A site where aliphatic side chains lie among exposed backbone groups and charges poses an awkward chemical problem: a binder has to cover the greasy parts while leaving every buried polar group a partner. The site here was on the 3' DNA-binding domain-containing primosomal protein N' from Rhizobiaceae (the sequence may be just one domain of it), and the binder was an antibody Fv. All structures and binding effects below were inferred by computation, and none was observed experimentally.

Target: MTEATALLVAAVKFKWQKDDKTYDYFIPNGLAPLVEVGRKVVVETARGETTVEVVSIKSESEKAQKTILRIVEPEVADEGEKA

Starting Fv: VH: QVQLQESGPGLVAPSQSLSITCTVSGFSLTSYQVNWVRQPPGKGLEWLGMISVAGSTQYNSALKSRLSISKDNSKSQVFLKMNSLHTDDTARYYCARQYNTALDYWGQGTTVTVSS VL: DIVLTQSPASLSASVGETVTITCRASGNVLRVLAWYQQKQGKSPQLLVYYTDKLADGVPSRFSGSGSGTQYSLKINSLQPDDFGSYYCQHDLYLSTFGGGTKLEIK

The predicted pose of the binder on its target:
């Protein structure tokens, strides 16, 4: 009998949102160590891939249906003099 | 240039332990996670486990009692240890860099033969 | 644990043909599935990640598709360099690989 493995869930907020509503996405186990509150991640929406911000991490969700696709590395400013 | 290189003992006796070192360059172990995969001769790929940027680990459920993965960020090294070796553990052992949910760079692998 | 079953286990095809390799998962992997190519005597190389995204440098004649428990890798217009073994991998739960498909080119 194998131990059940539950997926963590990222509650995310879209950049243009003005309310406190969040949207739930499963976190693939391989990405879980990289996901934390405040992390930017990429999700797929009806309009395509969209960068969102993780506002909380949950142990379950009744509404999650899709996963985050990847994390966004912290941006390094494009300064032009970097070769 | 991203590179991973495995170094192991070659030949090991049954019941002993296997230790393999993965030396990485071109990226930092504080930024990328590393997975271990093995391939017995003439057979397919078997995922063994991974170590996260923070040092937490996940292991193949069938092998977890015998596996240990650790790393030294300052030396750019990841270590695989497997105890209680059996001849079925004969395989080519790879380390690979994780990019999001996939393994984008692989080492050349090192062959470990478990034989008396 | 999720078991990935690849089919066929082996196939032969001629240069110029289109082939499809399938990967069936024992549970929903939510499109968190990658494909690798392994040429004889070499390390695996990433072809596709997250079902249908091509890794850098991979020719567009490779394409992935699928959802739920059913996934496919399609290779259009086979080239001599495409022979070797192909593996699927999921990384939703504890990662596993499929059993592989050996592609022989006549």
């Amino acid at each position: 009998m194998t131990e059940a493995t539950a997926l963590l869930v990222a509650a995310v907020k879209f950049k243009w949102q003005k309310d406190d509503k969040t949207y739930d996405y499963f976190i693939p186990n391989g990405l879980a160590p990289l996901v934390e509150v405040g992390r930017k991640v990429v999700v797929e929406t009806a309009r395509g891939e969209t960068t969102v911000e993780v506002v909380s991490i949950k142990s379950e969700s009744e509404k999650a249906q899709k996963t985050i696709l990847r994390i966004v590395e912290p941006e390094v400013a494009d300064e032009g003099e970097k070769a | 240039q991203v590179q991973l290189q495995e170094s192991g003992p070659g030949l090991v006796a049954p019941s002993q332990s296997l230790s393999i070192t993965c030396t990485v360059s071109g990226f930092s172990l504080t930024s990328y996670q590393v997975n271990w995969v093995r391939q017995p001769p003439g057979k397919g790929l078997e995922w063994l486990g991974m170590i996260s940027v923070a040092g937490s680990t996940q292991y193949n459920s069938a092998l977890k009692s015998r596996l240990s993965i650790s790393k030294d960020n300052s030396k750019s090294q990841v270590f695989l240890k497997m105890n209680s070796l059996h001849t079925d553990d004969t395989a080519r052992y790879y380390c690979a860099r994780q990019y999001n949910t996939a393994l984008d760079y692989w080492g050349q692998g090192t062959t470990v033969t478990v034989s008396s | 644990d999720i078991v990935l079953t690849q089919s066929p286990a082996s196939l032969s095809a001629s240069v110029g043909e289109t082939v499809t390799i399938t990967c069936r998962a024992s549970g929903n992997v939510l499109r968190v599935l990658a494909w690798y190519q392994q040429k004889q005597g070499k390390s695996p190389q990433l072809l596709v990640y997250y079902t249908d995204k091509l890794a850098d440098g991979v020719p567009s004649r490779f394409s992935g598709s699928g959802s739920g428990t059913q996934y496919s890798l399609k290779i259009n217009s086979l080239q001599p360099d495409d022979f070797g073994s192909y593996y699927c991998q999921h990384d939703l739960y504890l990662s596993t690989f499929g059993g592989g498909t050996k592609l022989e080119i006549k």

Numbering runs sequentially along each chain. H: and L: mark the heavy and light chains, and residues without a prefix belong to the target.

In the starting model, the heavy chain met a helical stretch including G30, P33 and L34. The light chain's CDR-L3 lay against T5, L7, P28 and N29, while CDR-L2 reached E49, T67 and L69. Each variant was compared with the baseline, meaning the best design up to that point.

The first variant, L:Y93D in CDR-L3, scored far below the starting design. The tyrosine had rested against T5 and L7, whereas the aspartate variant could not be placed reliably on the target. A short, charged side chain is probably a poor substitute for a ring covering a leucine.

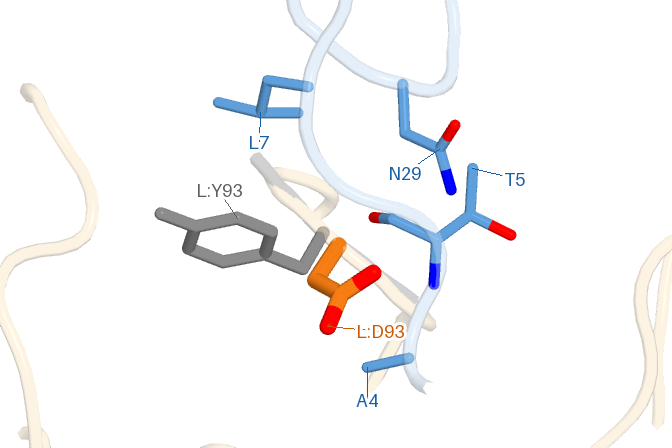
L:Y93D beside A4, T5, L7 and N29, with the old side chain in gray, the new one in orange and target residues in blue. Dashes in these pictures mark polar contacts in a single prediction; the description keeps to bonds found in a majority of the models.

H:Q33M in CDR-H1 was predicted to bind much worse. The glutamine had hydrogen-bonded to the G30 backbone while lying against P33 and L34. Methionine kept the nonpolar contacts but lost the hydrogen bond, suggesting that hydrophobic coverage alone was not enough here.

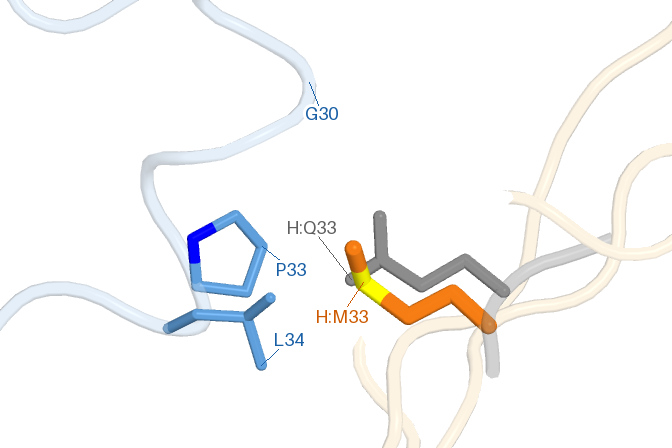
H:Q33M with target residues G30, P33 and L34.

L:Y93R came out far behind in the prediction. Arginine still touched L7, but the tyrosine's contact with T5 was gone. Elsewhere, H:Q33 lost L34 and H:Q58 lost its hydrogen bond to the N29 backbone. A flexible cation may have supported this edge less well than a flat ring, with effects reaching the heavy chain.

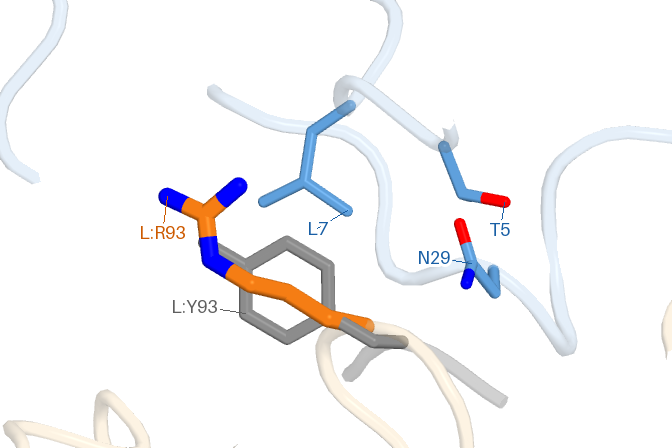
L:Y93R with target residues T5, L7 and N29.

H:Q33H scored above the baseline and was carried forward. Histidine preserved the hydrogen bond to the G30 backbone and the contacts with P33 and L34, and also settled against G30 itself. Its compact ring plausibly combined glutamine's polarity with a better surface fit.

The pose shifted too. L:D91 gained hydrogen bonds to N29, including a backbone-to-backbone one, and H:N100 reached L31. In exchange, H:Q58 and H:Q98 lost their bonds to the backbone of N29 and G30, respectively, and H:T101 left L31. The gain may therefore have reflected the whole rearrangement.

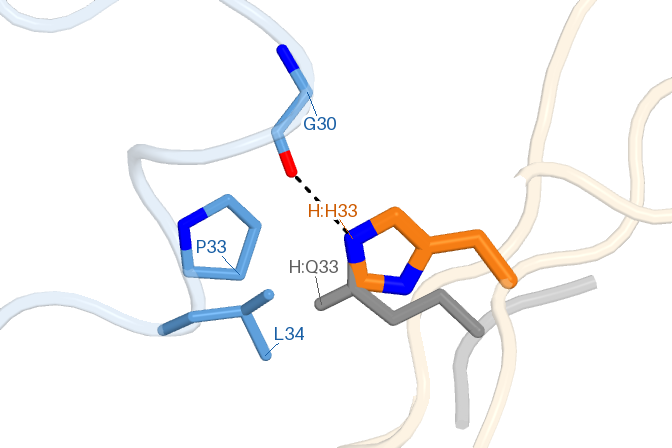
H:Q33H with target residues G30, P33 and L34.

With L:S95T in CDR-L3, the design came out ahead in the prediction and became the new baseline. Serine and threonine both merely grazed N29, and the only contact change was that L:L92 lost P28. The contacts do not explain the gain, although a beta-branched residue might have steadied the loop.

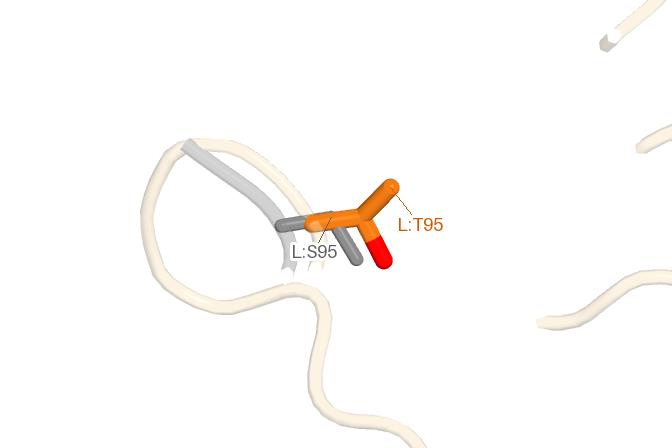
L:S95T, with no target residue close enough to be drawn.

L:Y50F in CDR-L2 scored about level with the baseline and was not kept. Removing the hydroxyl removed a hydrogen bond to T67, while the ring stayed against L69. That bond apparently contributed little, perhaps because water could satisfy the same groups.

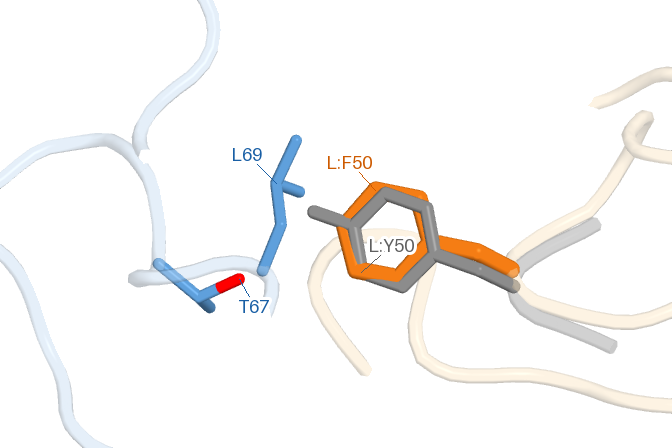
L:Y50F with target residues T67 and L69.

L:D91K in CDR-L3 was far inferior by the score. The aspartate had nestled against N29 and hydrogen-bonded both to it and to the G30 backbone. With lysine, no dependable binding arrangement emerged. Reversing the charge and lengthening the side chain likely disrupted this close polar fit.

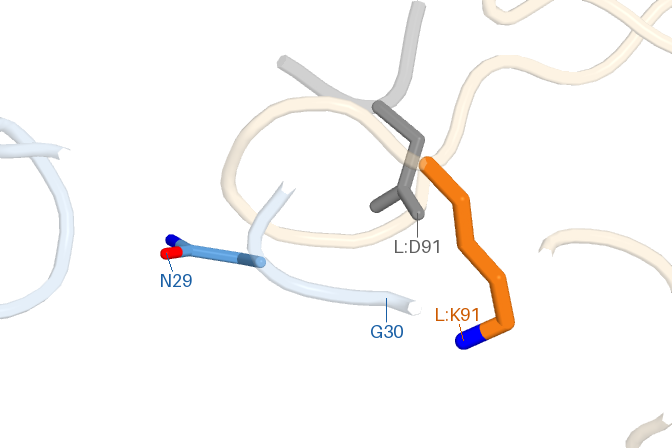
L:D91K with target residues N29 and G30.

L:Y93W was predicted to bind much worse than the baseline. The model could not settle on a complex, so nothing can be said about what replaced the tyrosine's contacts with T5 and L7. Aromatic character alone was evidently insufficient, and tyrosine's particular size or its hydroxyl may have mattered.

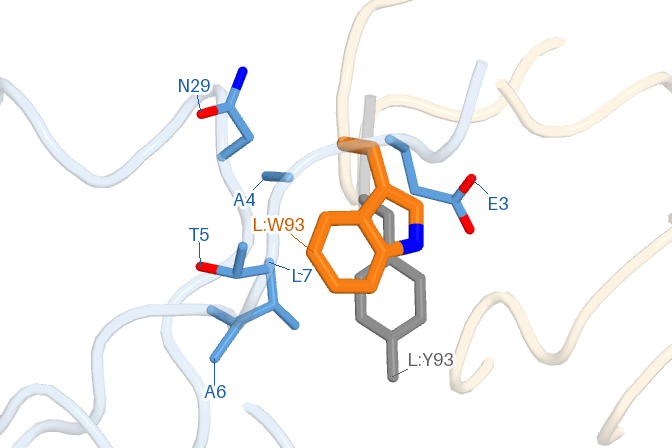
L:Y93W with target residues E3, A4, T5, A6, L7 and N29.

The next variant combined H:Y99D in CDR-H3 with L:Y50E in CDR-L2 and was superior by the score, so both mutations entered the baseline. H:Y99 had only brushed E73, and the aspartate made no persistent target contact. L:E50 gave up the tyrosine's contacts with T67 and L69 for a salt bridge to R70, though it also sat near the like-charged E49.

As the pose shifted, H:N100 gained a hydrogen bond to the I71 backbone, H:T101 regained L31, and L:K53 came close to the similarly positive R70. The salt bridge is an appealing explanation, but neither mutation was tested alone, so the credit cannot be divided.

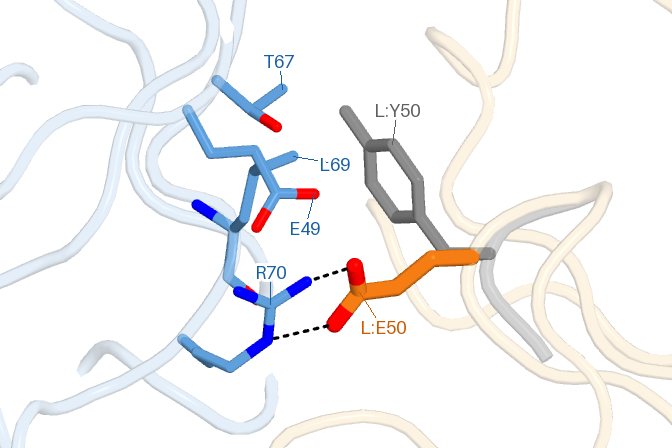
L:Y50E, one of this variant's two mutations, with target residues E49, T67, L69 and R70.

H:H33W scored far below this baseline. Histidine had fitted against G30, P33 and L34 while bonding to the G30 backbone, but tryptophan gave no trustworthy pose. Indole can also donate a hydrogen bond, so its bulk or donor geometry was the likelier problem. Together with methionine, this suggested that the position needed a well-placed polar group on a modest frame.

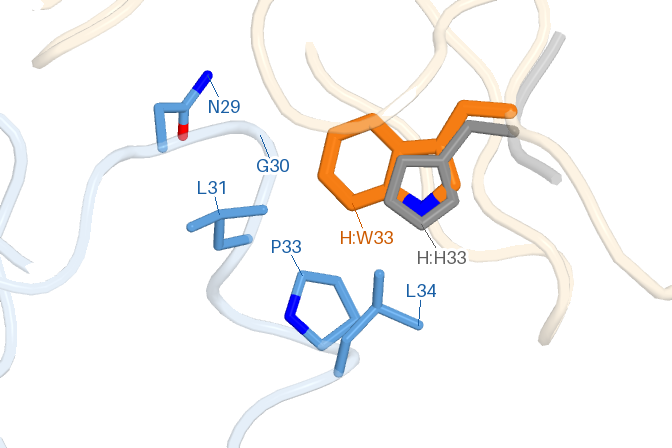
H:H33W with target residues N29, G30, L31, P33 and L34.

H:Q98D in CDR-H3 came out far behind in the prediction. By then the glutamine made only glancing contact with G30, yet the aspartate variant could not be docked with confidence. So faint a contact does not account for the loss. An unpaired charge near the target backbone, or a disturbed loop, could have been responsible.

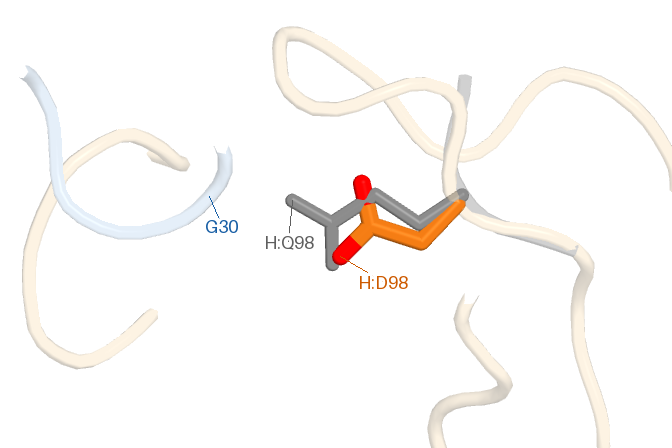
H:Q98D laid onto the earlier design's pose, with target residue G30.

H:N100D, also in CDR-H3, was predicted to bind worse. Like the asparagine, the aspartate lay against L31 and R70 and hydrogen-bonded to the I71 backbone, so the contacts leave the drop unexplained. It formed no salt bridge with R70, and may have paid a desolvation cost without compensation.

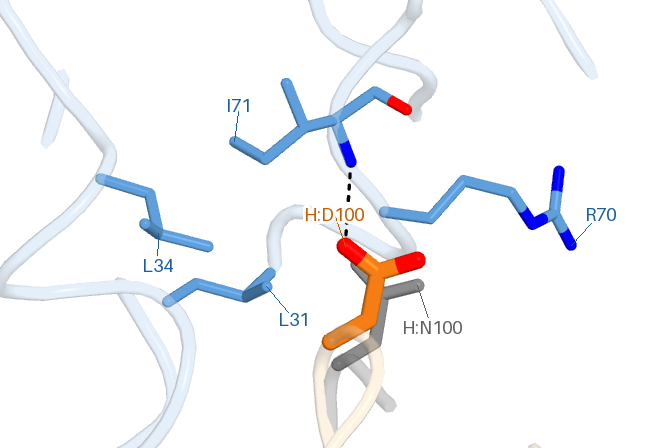
H:N100D with target residues L31, L34, R70 and I71.

For L:V32F in CDR-L1, the score fell far below the baseline. Valine had sat against P28, and with phenylalanine the placement of the Fv became uncertain. The simplest inference is that a space suited to a small branched side chain could not take a phenyl ring.

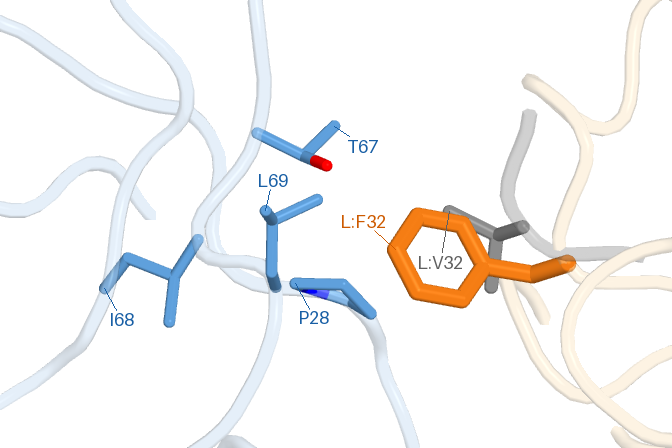
L:V32F with target residues P28, T67, I68 and L69.

L:Y93E was inferior by the score. In this baseline the tyrosine leaned on L7, whereas glutamate only skimmed L7 and N29. The pose moved, and L:L92 lost the P28 contact it had by then recovered. As with the other replacements here, the side chain seemed unable to reproduce tyrosine's fit on L7.

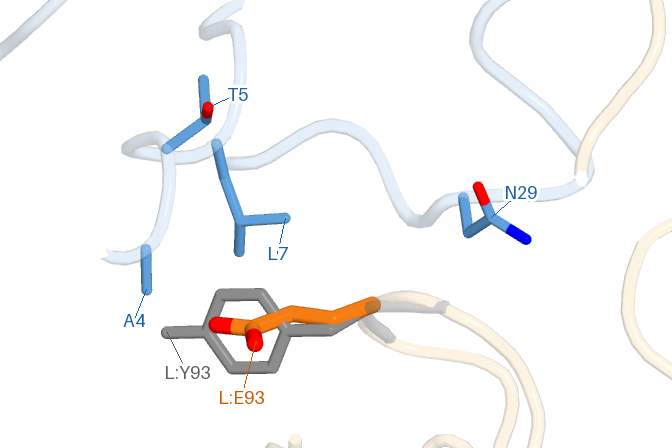
L:Y93E with target residues A4, T5, L7 and N29.

L:L92N in CDR-L3 was predicted to bind much worse. Leucine had contacted both L7 and P28 while its backbone bonded to that of N29. The asparagine variant yielded no reliable complex. Asparagine could in principle make the same backbone bond, so the loss of hydrophobic contact was the more probable cause.

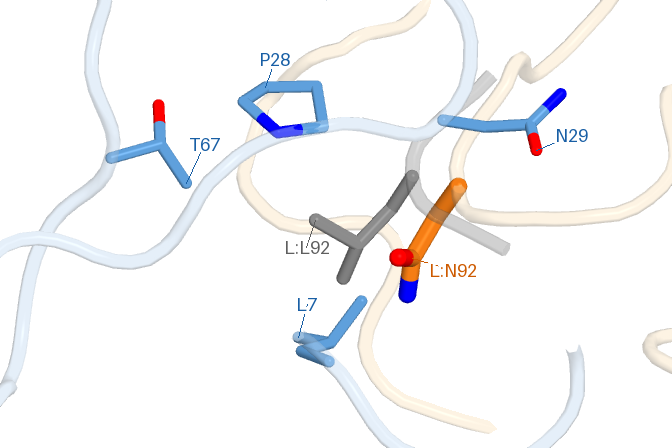
L:L92N laid onto the earlier design's pose, with target residues L7, P28, N29 and T67.

The best design overall carried H:Q33H, H:Y99D, L:Y50E and L:S95T. It scored far above the start, and its interface was predicted with confidence.

Final Fv: VH: QVQLQESGPGLVAPSQSLSITCTVSGFSLTSYHVNWVRQPPGKGLEWLGMISVAGSTQYNSALKSRLSISKDNSKSQVFLKMNSLHTDDTARYYCARQDNTALDYWGQGTTVTVSS VL: DIVLTQSPASLSASVGETVTITCRASGNVLRVLAWYQQKQGKSPQLLVYETDKLADGVPSRFSGSGSGTQYSLKINSLQPDDFGSYYCQHDLYLTTFGGGTKLEIK

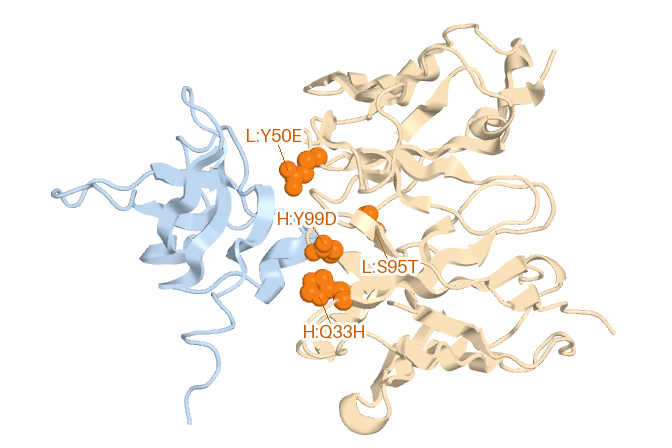
The whole final complex, with the target in pale blue, the binder in pale orange and side chains that differ from the start as orange spheres.

For this target, the predictions favored a close polar fit around N29 and G30, flanked by nonpolar contacts of the right size. That meant histidine at H:33, bonding to G30 while covering P33 and L34, and aspartate at L:91 against N29. Around L7 and P28, they favored leucine at L:92, tyrosine at L:93 and a small valine at L:32. H:S52, H:V53, H:Q58, H:T101, L:L30 and L:K53 also made modelled contacts but were never varied.

Neutral amides were preferred to aspartate at H:98 and H:100. Glutamate at L:50, facing R70, was favored in combination with H:Y99D, and threonine at L:95 was favored for no clear structural reason. The predictions argued against larger rings at H:33, L:32 and L:93, against charged residues at L:93 or a polar one at L:92, against lysine at L:91, and against giving up the hydrogen bond from H:33 to the G30 backbone.